Student: The target is 2-amino-4-hydroxy-6-hydroxymethyldihydropteridine pyrophosphokinase: MRCYIGVGSNLGDRQGNIEAAIQGLREAGGIEVTKVSSIYETEPVGGPQQPKYLNGVIAINTELEPRQLLLALQKIENQFGRERSVKNGPRTIDLDILMYGEEEIDEPDLKIPHPRMHEREFVLKPLRDIVQG

The starting design is an 86-residue minibinder: SNMTKKERRKRRKRKAKKLLKKVRKIRKRLRKKLKKVKKGSKKAKKIKEQLRILDLYEEILEKLYKEDDPDEILIFAIHNYLKKYD

Computed backbone of the complex, before any changes:
């Protein structure tokens, strides 16, 4: 199944964190990274005042079901020792399922396509780069 | 079920062209609406944000129109998003 994954970091070595997360995807089993966008620096959306993000989009092929993919992404995020003390606060790494084929899933903890992707320039700019014109 | 590359490209071009026309129509409508709202208002800022998003979708659709081996997932997602303007 072709999927698009959003990646972001605004804490620590932001570029290194993104590169390590991409490597984590390659090592997860059942995931093939097929393309990585350019990386953009963006302002944080919502939440407290915090450092700027680096954001990108990753195209993958996966054999994992949507919930299995979510759990794999959460496992990678947890390896970075992330703090979740404040809503929308700074993140060492953030991985989101943007799209999972043409699936539409609306469950409390799993929404695909990502409900806010279509209104987020920090998603659409790197997504534009993944589409080769 | 196994469409040729030429058939997939033709179908993609028809879909992308239809969506491009829709994006341009929506942008024209939003620009007219923007002229009628107070500059610097919350409503004006929201319309400007919508216009930036539609500009990005137009760029994505133009690239999808040019691809020989399309990923139609993005065309599908844009199609569904634009329904909010129906």
């Amino acid at each position: 199944m072709r999927c698009y994954i959003g990646v972001g970091s605004n804490l620590g070595d932001r570029q290194g964190n993104i590169e390590a997360a991409i490597q984590g995807l390659r090592e997860a089993g059942g995931i093939e990274v097929t393309k990585v966008s350019s990386i953009y620096e963006t302002e944080p959306v919502g939440g407290p005042q915090q450092p700027k993000y680096l954001n990108g989009v990753i195209a993958i092929n996966t054999e994992l079901e949507p919930r299995q993919l979510l759990l794999a992404l959460q496992k990678i995020e947890n390896q970075f020792g992330r703090e979740r003390s404040v809503k929308n606060g700074p993140r060492t790494i953030d991985l989101d399922i943007l799209m999972y084929g043409e699936e539409e899933i609306d469950e409390p903890d799993l929404k695909i396509p990502h409900p806010r992707m279509h209104e987020r320039e920090f998603v659409l700019k790197p997504l534009r780069d993944i589409v080769q014109g | 079920s196994n469409m040729t590359k030429k058939e997939r490209r033709k179908r993609r071009k028809r879909k992308a062209k239809k969506l491009l026309k829709k994006v341009r129509k929506i942008r024209k409508r939003l620009r007219k609406k923007l002229k009628k709202v107070k500059k610097g208002s919350k409503k004006a800022k929201k319309i400007k944000e919508q216009l930036r998003i539609l500009d990005l979708y137009e760029e994505i659709l133009e690239k999808l129109y040019k691809e020989d081996d399309p990923d139609e997932i993005l065309i599908f997602a844009i199609h569904n998003y634009l329904k909010k303007y129906d």

How does it sit?

Tutor: Its second helix lies along the target's helical stretch from Glu121 to Arg128. Its third covers the target's strand residues Arg2, Tyr4 and Met99 and nearby loops. The binder residues we discuss lie between 43 and 84; all others are the target's. Every structure and change in binding here is computed, not measured.

Student: Binder Ile60 touches target Arg128, Leu64 touches Val131, and Leu74 meets Tyr4, Met99, Leu127 and Val131. Does I60S/L64E/L74N damage binding?

Tutor: It does; predicted binding suffers badly, and no reliable pose emerges. Three polar replacements probably remove too much hydrophobic surface, though their separate shares are unknown.

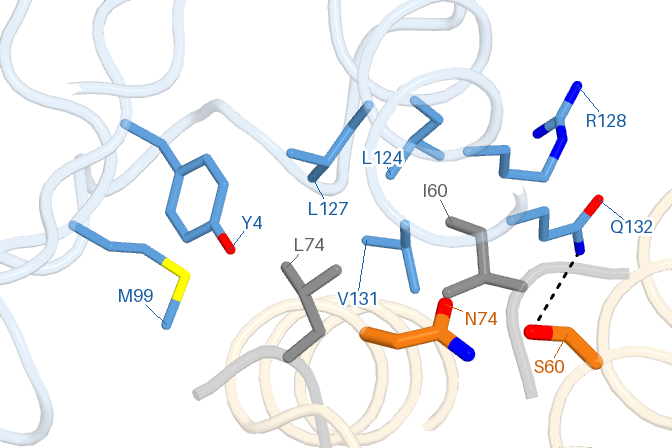
L74N and I60S near target Tyr4, Met99, Leu127 and Arg128, with old side chains gray, new ones orange and target residues blue. Throughout, dashed lines are the polar contacts of just the one model drawn; the text follows the consensus of the predictions, so the two can differ.

Student: Binder Ala77 only grazes target Met99. Would the A77F variant lose grip?

Tutor: No, its predicted grip tightens greatly, making it the running best. Phe77 reaches from the third helix to target Met99, Pro113 and His118, probably filling space that alanine leaves empty. Binder Tyr57 and Tyr81 also gain hydrogen bonds.

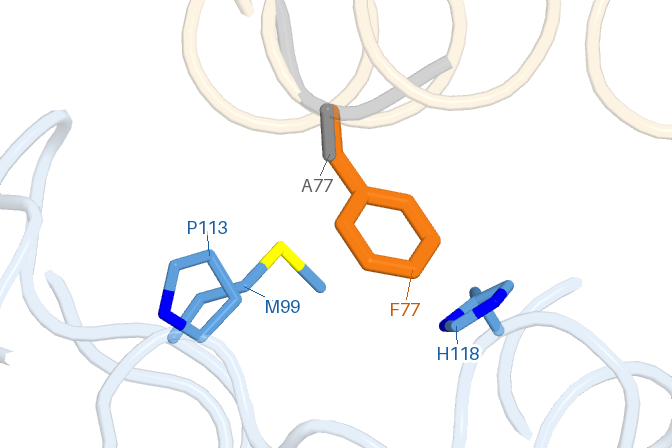
A77F beside target Met99, Pro113 and His118.

Student: Binder Leu74 now rests on target Tyr4, Met99 and Leu127, while Asn80 brushes Glu104. Is L74F/N80W enhancing, neutral or detrimental?

Tutor: Neutral, as predicted, so it is not kept. Phe74 adds target Val131, and Trp80 hydrogen-bonds to Glu104 and touches Pro113 and His118. Contacts lost by binder Lys63 and Glu67 may offset those gains.

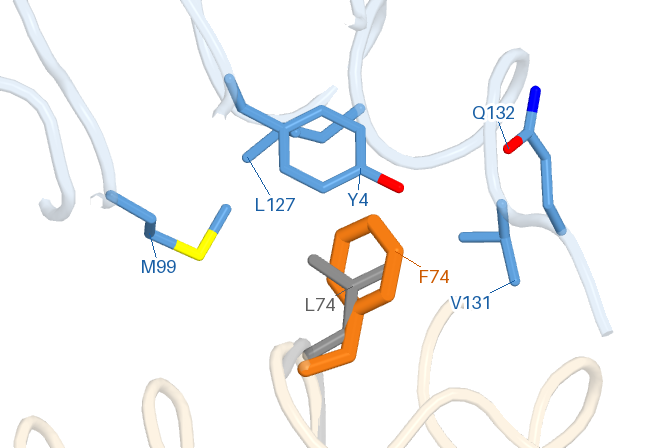
L74F among target Tyr4, Met99, Leu127 and Val131.

Student: Glu67, in the binder's loop, touches target Val131 and Gly133 and hydrogen-bonds to the Gln132 backbone. Does E67I/L74I, which also changes that same leucine, weaken binding?

Tutor: No, predicted binding looks unaffected, and the running best stays. Ile67 touches target Val131 and Gln132, while Ile74 trades Met99 for Val131. Nonpolar contact may make up for the missing hydrogen bond.

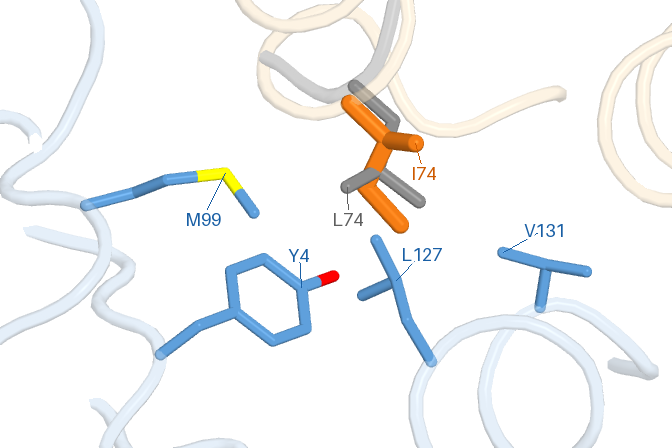
L74I with target Tyr4, Met99, Leu127 and Val131.

Student: Binder Ile53 lies against target Glu119 and Leu124, and Glu67 still holds the Gln132 backbone. Does I53F/E67P cost us anything?

Tutor: Yes, much predicted binding is lost. Phe53 adds target Arg120 and Glu121, but Pro67 makes no lasting contact and binder Tyr81 lets go of Glu119. The ring may crowd that region, or proline may distort the loop.

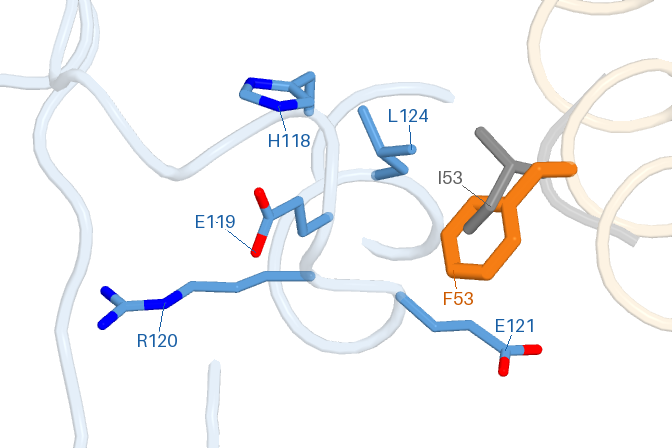
I53F near target Glu119, Arg120, Glu121 and Leu124.

Student: Binder Tyr57 touches target Leu124 and hydrogen-bonds to the His118 backbone, while Tyr81 bonds to Glu119. What is the impact of changing both along with Glu67, in Y57F/E67L/Y81K?

Tutor: Negative, the prediction says. Phe57 keeps target Leu124, Leu67 touches Gln132, and Lys81 hydrogen-bonds to His118. That new bond probably cannot replace those the old residues made.

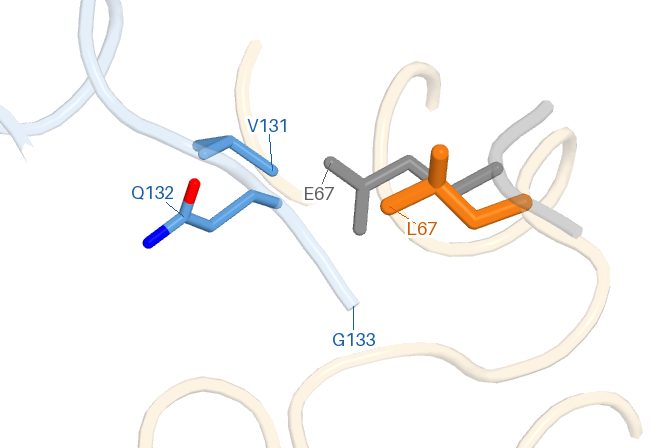
E67L beside target Val131, Gln132 and Gly133.

Student: Binder Phe77 covers target Met99, Pro113 and His118. Does F77R damage binding?

Tutor: It doesn't; predicted binding is stable, though Phe77 stays in the design. Arg77 keeps target Met99 and Pro113, hydrogen-bonds to the Gly101 and Glu103 backbones, and forms a salt bridge with Glu104. Its long stem seems to supply packing while its charge suits the acidic loop.

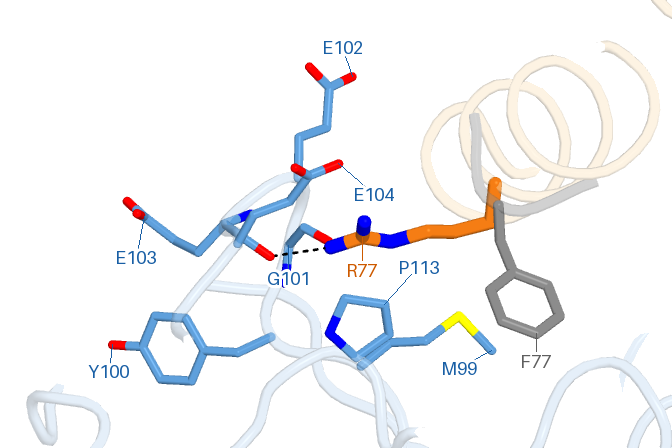
F77R with target Met99, Gly101, Glu103, Glu104 and Pro113.

Student: Binder Glu49 has no lasting contact. Lys63 bonds to the target's Arg128 backbone and touches Val131 and Gly133, and Ile73 meets Arg2, Tyr4, Met99 and Gly101. Would E49Q/K63R/I73V lose grip?

Tutor: No, its modelled grip tightens, and it becomes the running best. Gln49 stays out of contact, and Val73 keeps the same partners. Arg63 adds a hydrogen bond to the target's Val131 backbone and leans on Arg128 despite their like charges. Arginine's extra hydrogen-bond donors may explain the gain, but no mutation is isolated.

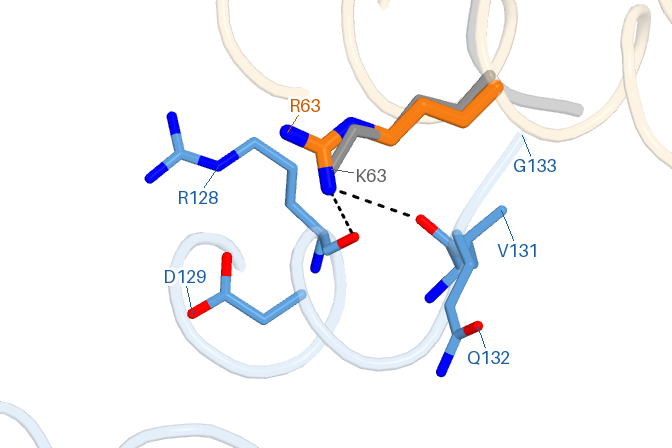
K63R near target Arg128, Val131 and Gly133.

Student: Binder Leu64, Lys66 and Phe76 touch target Val131, Gly133 and Glu102, respectively. How would you classify L64F/K66R/F76I?

Tutor: Strongly detrimental to predicted affinity. Phe64 and Ile76 keep their partners, but Arg66 disengages, and binder Arg63 and Glu67 lose their bonds to target Val131 and Gln132. Perhaps the bulkier Phe64 displaces that stretch.

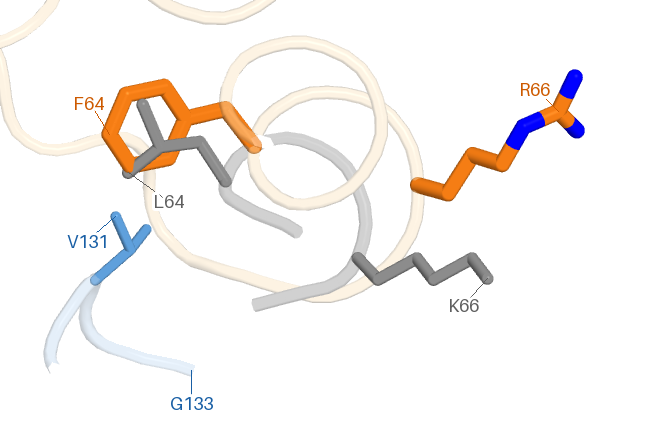
L64F and K66R beside target Val131 and Gly133.

Student: Binder Tyr57 rests on target His118 and Leu124, bonding to the His118 backbone. Does Y57F alone weaken binding?

Tutor: Yes, it is predicted to. Phe57 retains only Leu124, and binder Tyr81 loses target Glu119. Since only a hydroxyl is removed, its hydrogen bond likely helps hold this target loop against both tyrosines.

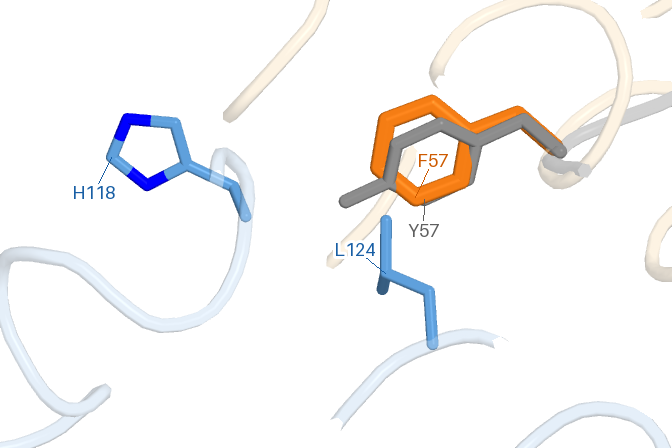
Y57F with target His118 and Leu124.

Student: Binder Leu56 touches target Glu121, Leu124, Lys125 and Arg128. Asp71 forms a salt bridge with Arg2 and a hydrogen bond with Tyr4, which Leu74 also touches. Does L56A/D71N/L74Q cost us anything?

Tutor: Yes, predicted binding falls sharply, leaving no dependable placement. Shrinking one leucine, making another polar and removing a charge probably undermines both helices' hold at once.

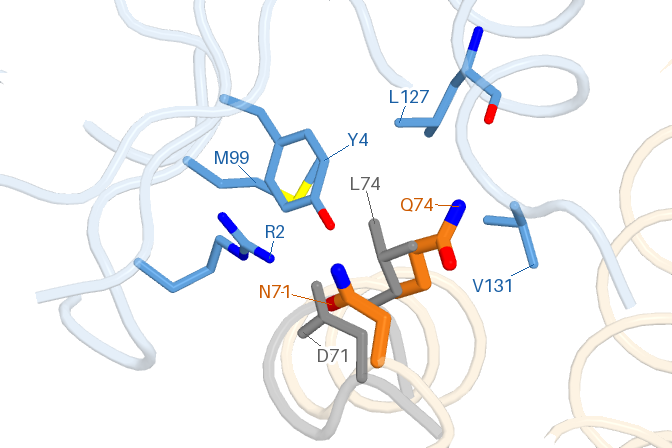
L74Q and D71N, laid onto the earlier design's pose, near target Arg2, Tyr4, Met99 and Leu127.

Student: Binder Arg63 bonds to the target's Arg128 and Val131 backbones, Leu74 sits on the Tyr4 patch, and Phe76 touches Glu102. How would you describe the impact of R63I/L74I/F76E?

Tutor: Negligible in the prediction, so it is not carried forward. Ile63 gives up those bonds and Glu76 sits near the like-charged Glu102, but both new isoleucines touch target Val131, as does binder Ile60. That packing may compensate.

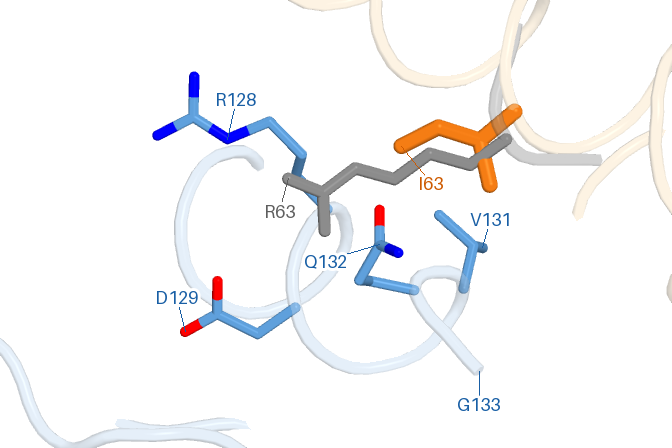
R63I near target Arg128, Val131 and Gln132.

Student: Binder Lys43 has no regular partner on the target, and Leu74 still touches Tyr4, Met99 and Leu127. Does K43R/L74I damage binding?

Tutor: It doesn't; predicted binding improves, giving a new running best. Arg43 stays off the target and Ile74 keeps Tyr4 and Leu127, while binder Phe76 and Asn80 engage target Glu104. The third helix may settle differently, but earlier variants containing L74I are neutral, so the credit is uncertain.

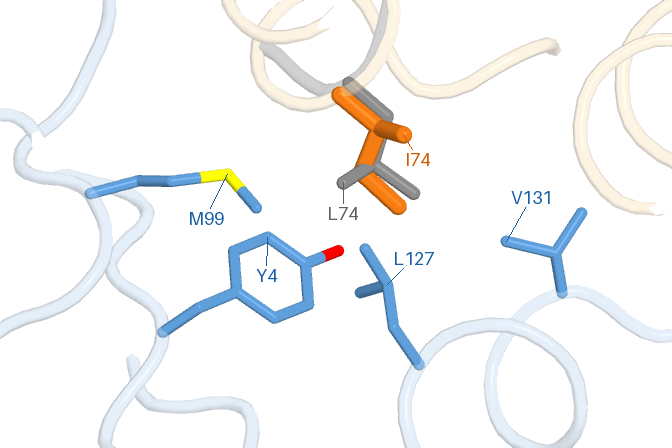
L74I among target Tyr4, Met99, Leu127 and Val131.

Student: Binder Ile74 touches target Tyr4 and Leu127, and Tyr81 touches His118 and bonds to Glu119. Would I74M/Y81E lose grip?

Tutor: Yes, its predicted grip loosens greatly. Met74 adds target Met99 and Val131, but Glu81 keeps only His118, and binder Tyr57 and Arg63 each lose a bond to the target's backbone. Repulsion between Glu81 and target Glu119 is a plausible cause.

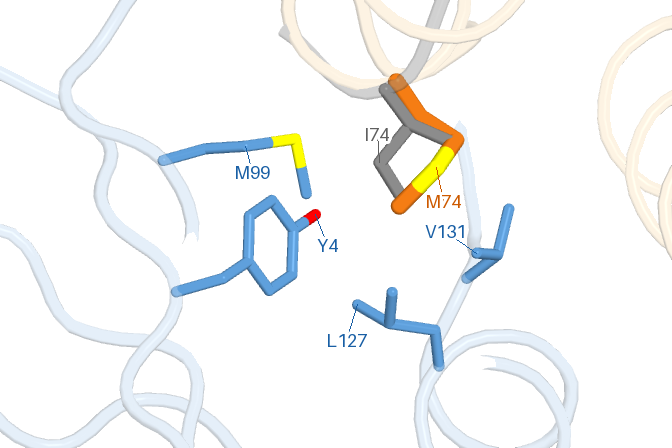
I74M beside target Tyr4, Met99, Leu127 and Val131.

Student: Starting from those same Ile74 contacts, is I74M alone enhancing, neutral or detrimental?

Tutor: Detrimental to computed affinity, though less so, suggesting that Y81E adds harm of its own. Met74 still touches target Tyr4 and Leu127, so the contacts don't explain the drop.

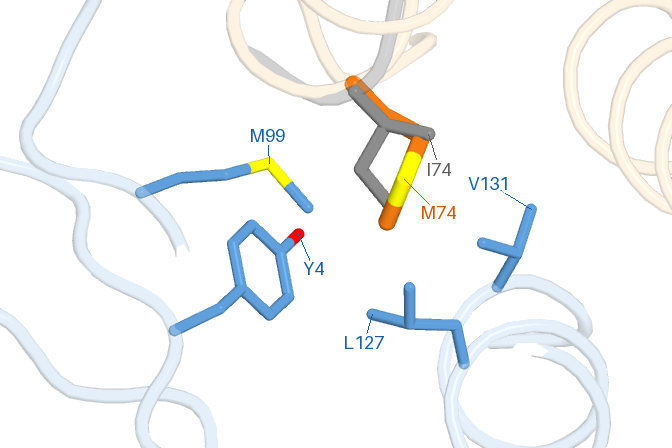
I74M with target Tyr4, Met99, Leu127 and Val131.

Student: Binder Arg52 forms a salt bridge with target Glu121, Ile74 meets Tyr4 and Leu127, and Phe76 covers Glu102 and Glu104. Does R52P/I74H/F76A weaken binding?

Tutor: Yes, severely in the prediction, with no trustworthy pose. Proline may disrupt the second helix, histidine may be too polar for its patch, and alanine offers little surface.

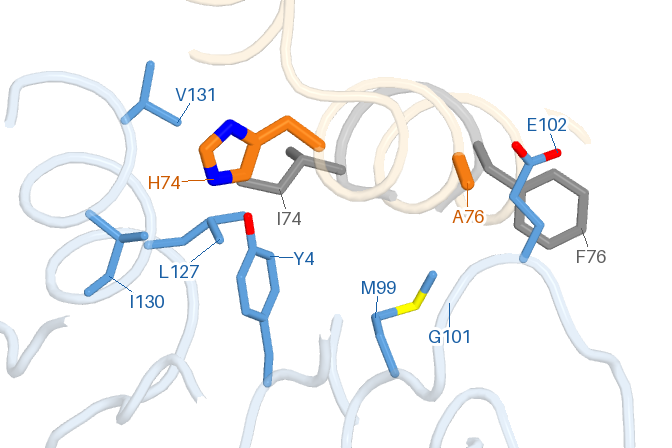
I74H and F76A near target Tyr4, Met99, Glu102 and Leu127.

Student: Binder Leu56 lies on target Glu121, Leu124 and Lys125, while Glu67 bonds to Gln132 and touches Gly133. Does L56Y/E67L cost us anything?

Tutor: No cost; predicted binding holds, and the running best is unchanged. Tyr56 adds target Arg128, while Leu67 keeps only Gly133. Extra packing may balance the lost hydrogen bonding.

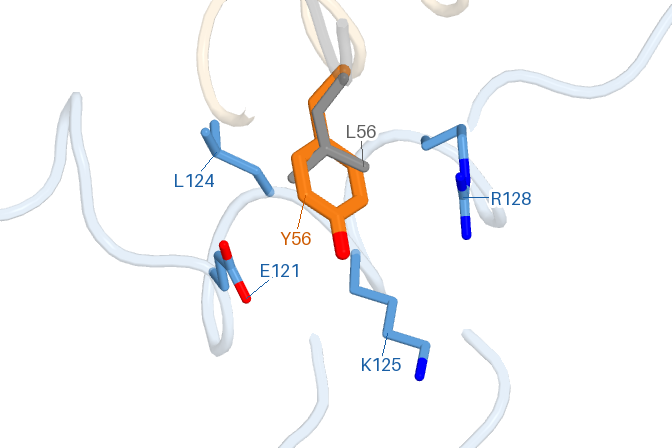
L56Y beside target Glu121, Leu124, Lys125 and Arg128.

Student: Binder Glu67 holds target Gln132, Phe76 covers Glu102 and Glu104, and Phe77 meets Met99, Pro113 and His118. What is the impact of E67F/F76L/F77P?

Tutor: Strongly negative, by prediction. Phe67 touches target Val131 through Gly133, but Leu76 hardly reaches Glu102 and Pro77 loses His118. Proline likely disturbs the third helix, though the other mutations may contribute.

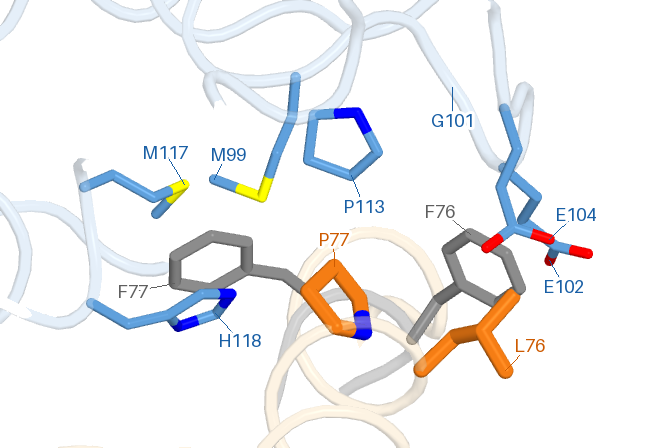
F77P and F76L near target Met99, Glu102, Pro113 and His118.

Student: Which design is best overall?

Tutor: The one carrying K43R/E49Q/K63R/I73V/L74I/A77F, which has a confidently modelled interface and is predicted to bind far better than the start: SNMTKKERRKRRKRKAKKLLKKVRKIRKRLRKKLKKVKKGSKRAKKIKQQLRILDLYEEILERLYKEDDPDEVIIFFIHNYLKKYD

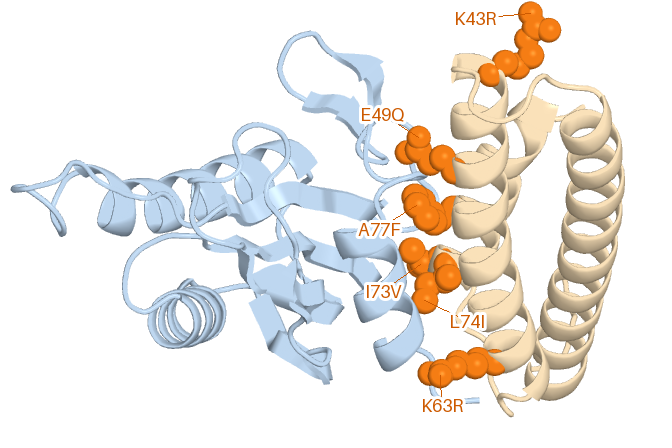
The whole final complex, with the target pale blue, the binder pale orange and side chains that differ from the start as orange spheres.

Student: What does this target want from a binder?

Tutor: The predictions favor a large side chain at binder position 77, against target Met99 and Pro113. Phenylalanine gives the clearest gain, and arginine does about as well. They favor a hydrophobic residue at 74, against target Tyr4 and Leu127: isoleucine beats methionine, and leucine or phenylalanine appears workable. Binder Ile53, Leu56, Ile60, Leu64 and Val73 complete the nonpolar face, though none is tested alone.

Around that face, they favor Tyr57 bonding to the target's His118 backbone, and probably Tyr81 bonding to Glu119. The best design also keeps salt bridges from binder Arg52, Glu59, Asp71 and Lys84. Arg63 may help, but both it and Glu67 can be replaced in some combinations.

The predictions argue against removing the Tyr57 hydroxyl or putting an acid at 81. Judging only from combined mutations, they also disfavor polar residues at 60, 64 and 74, phenylalanine at 53 or 64, and proline in either contacting helix or the loop between them.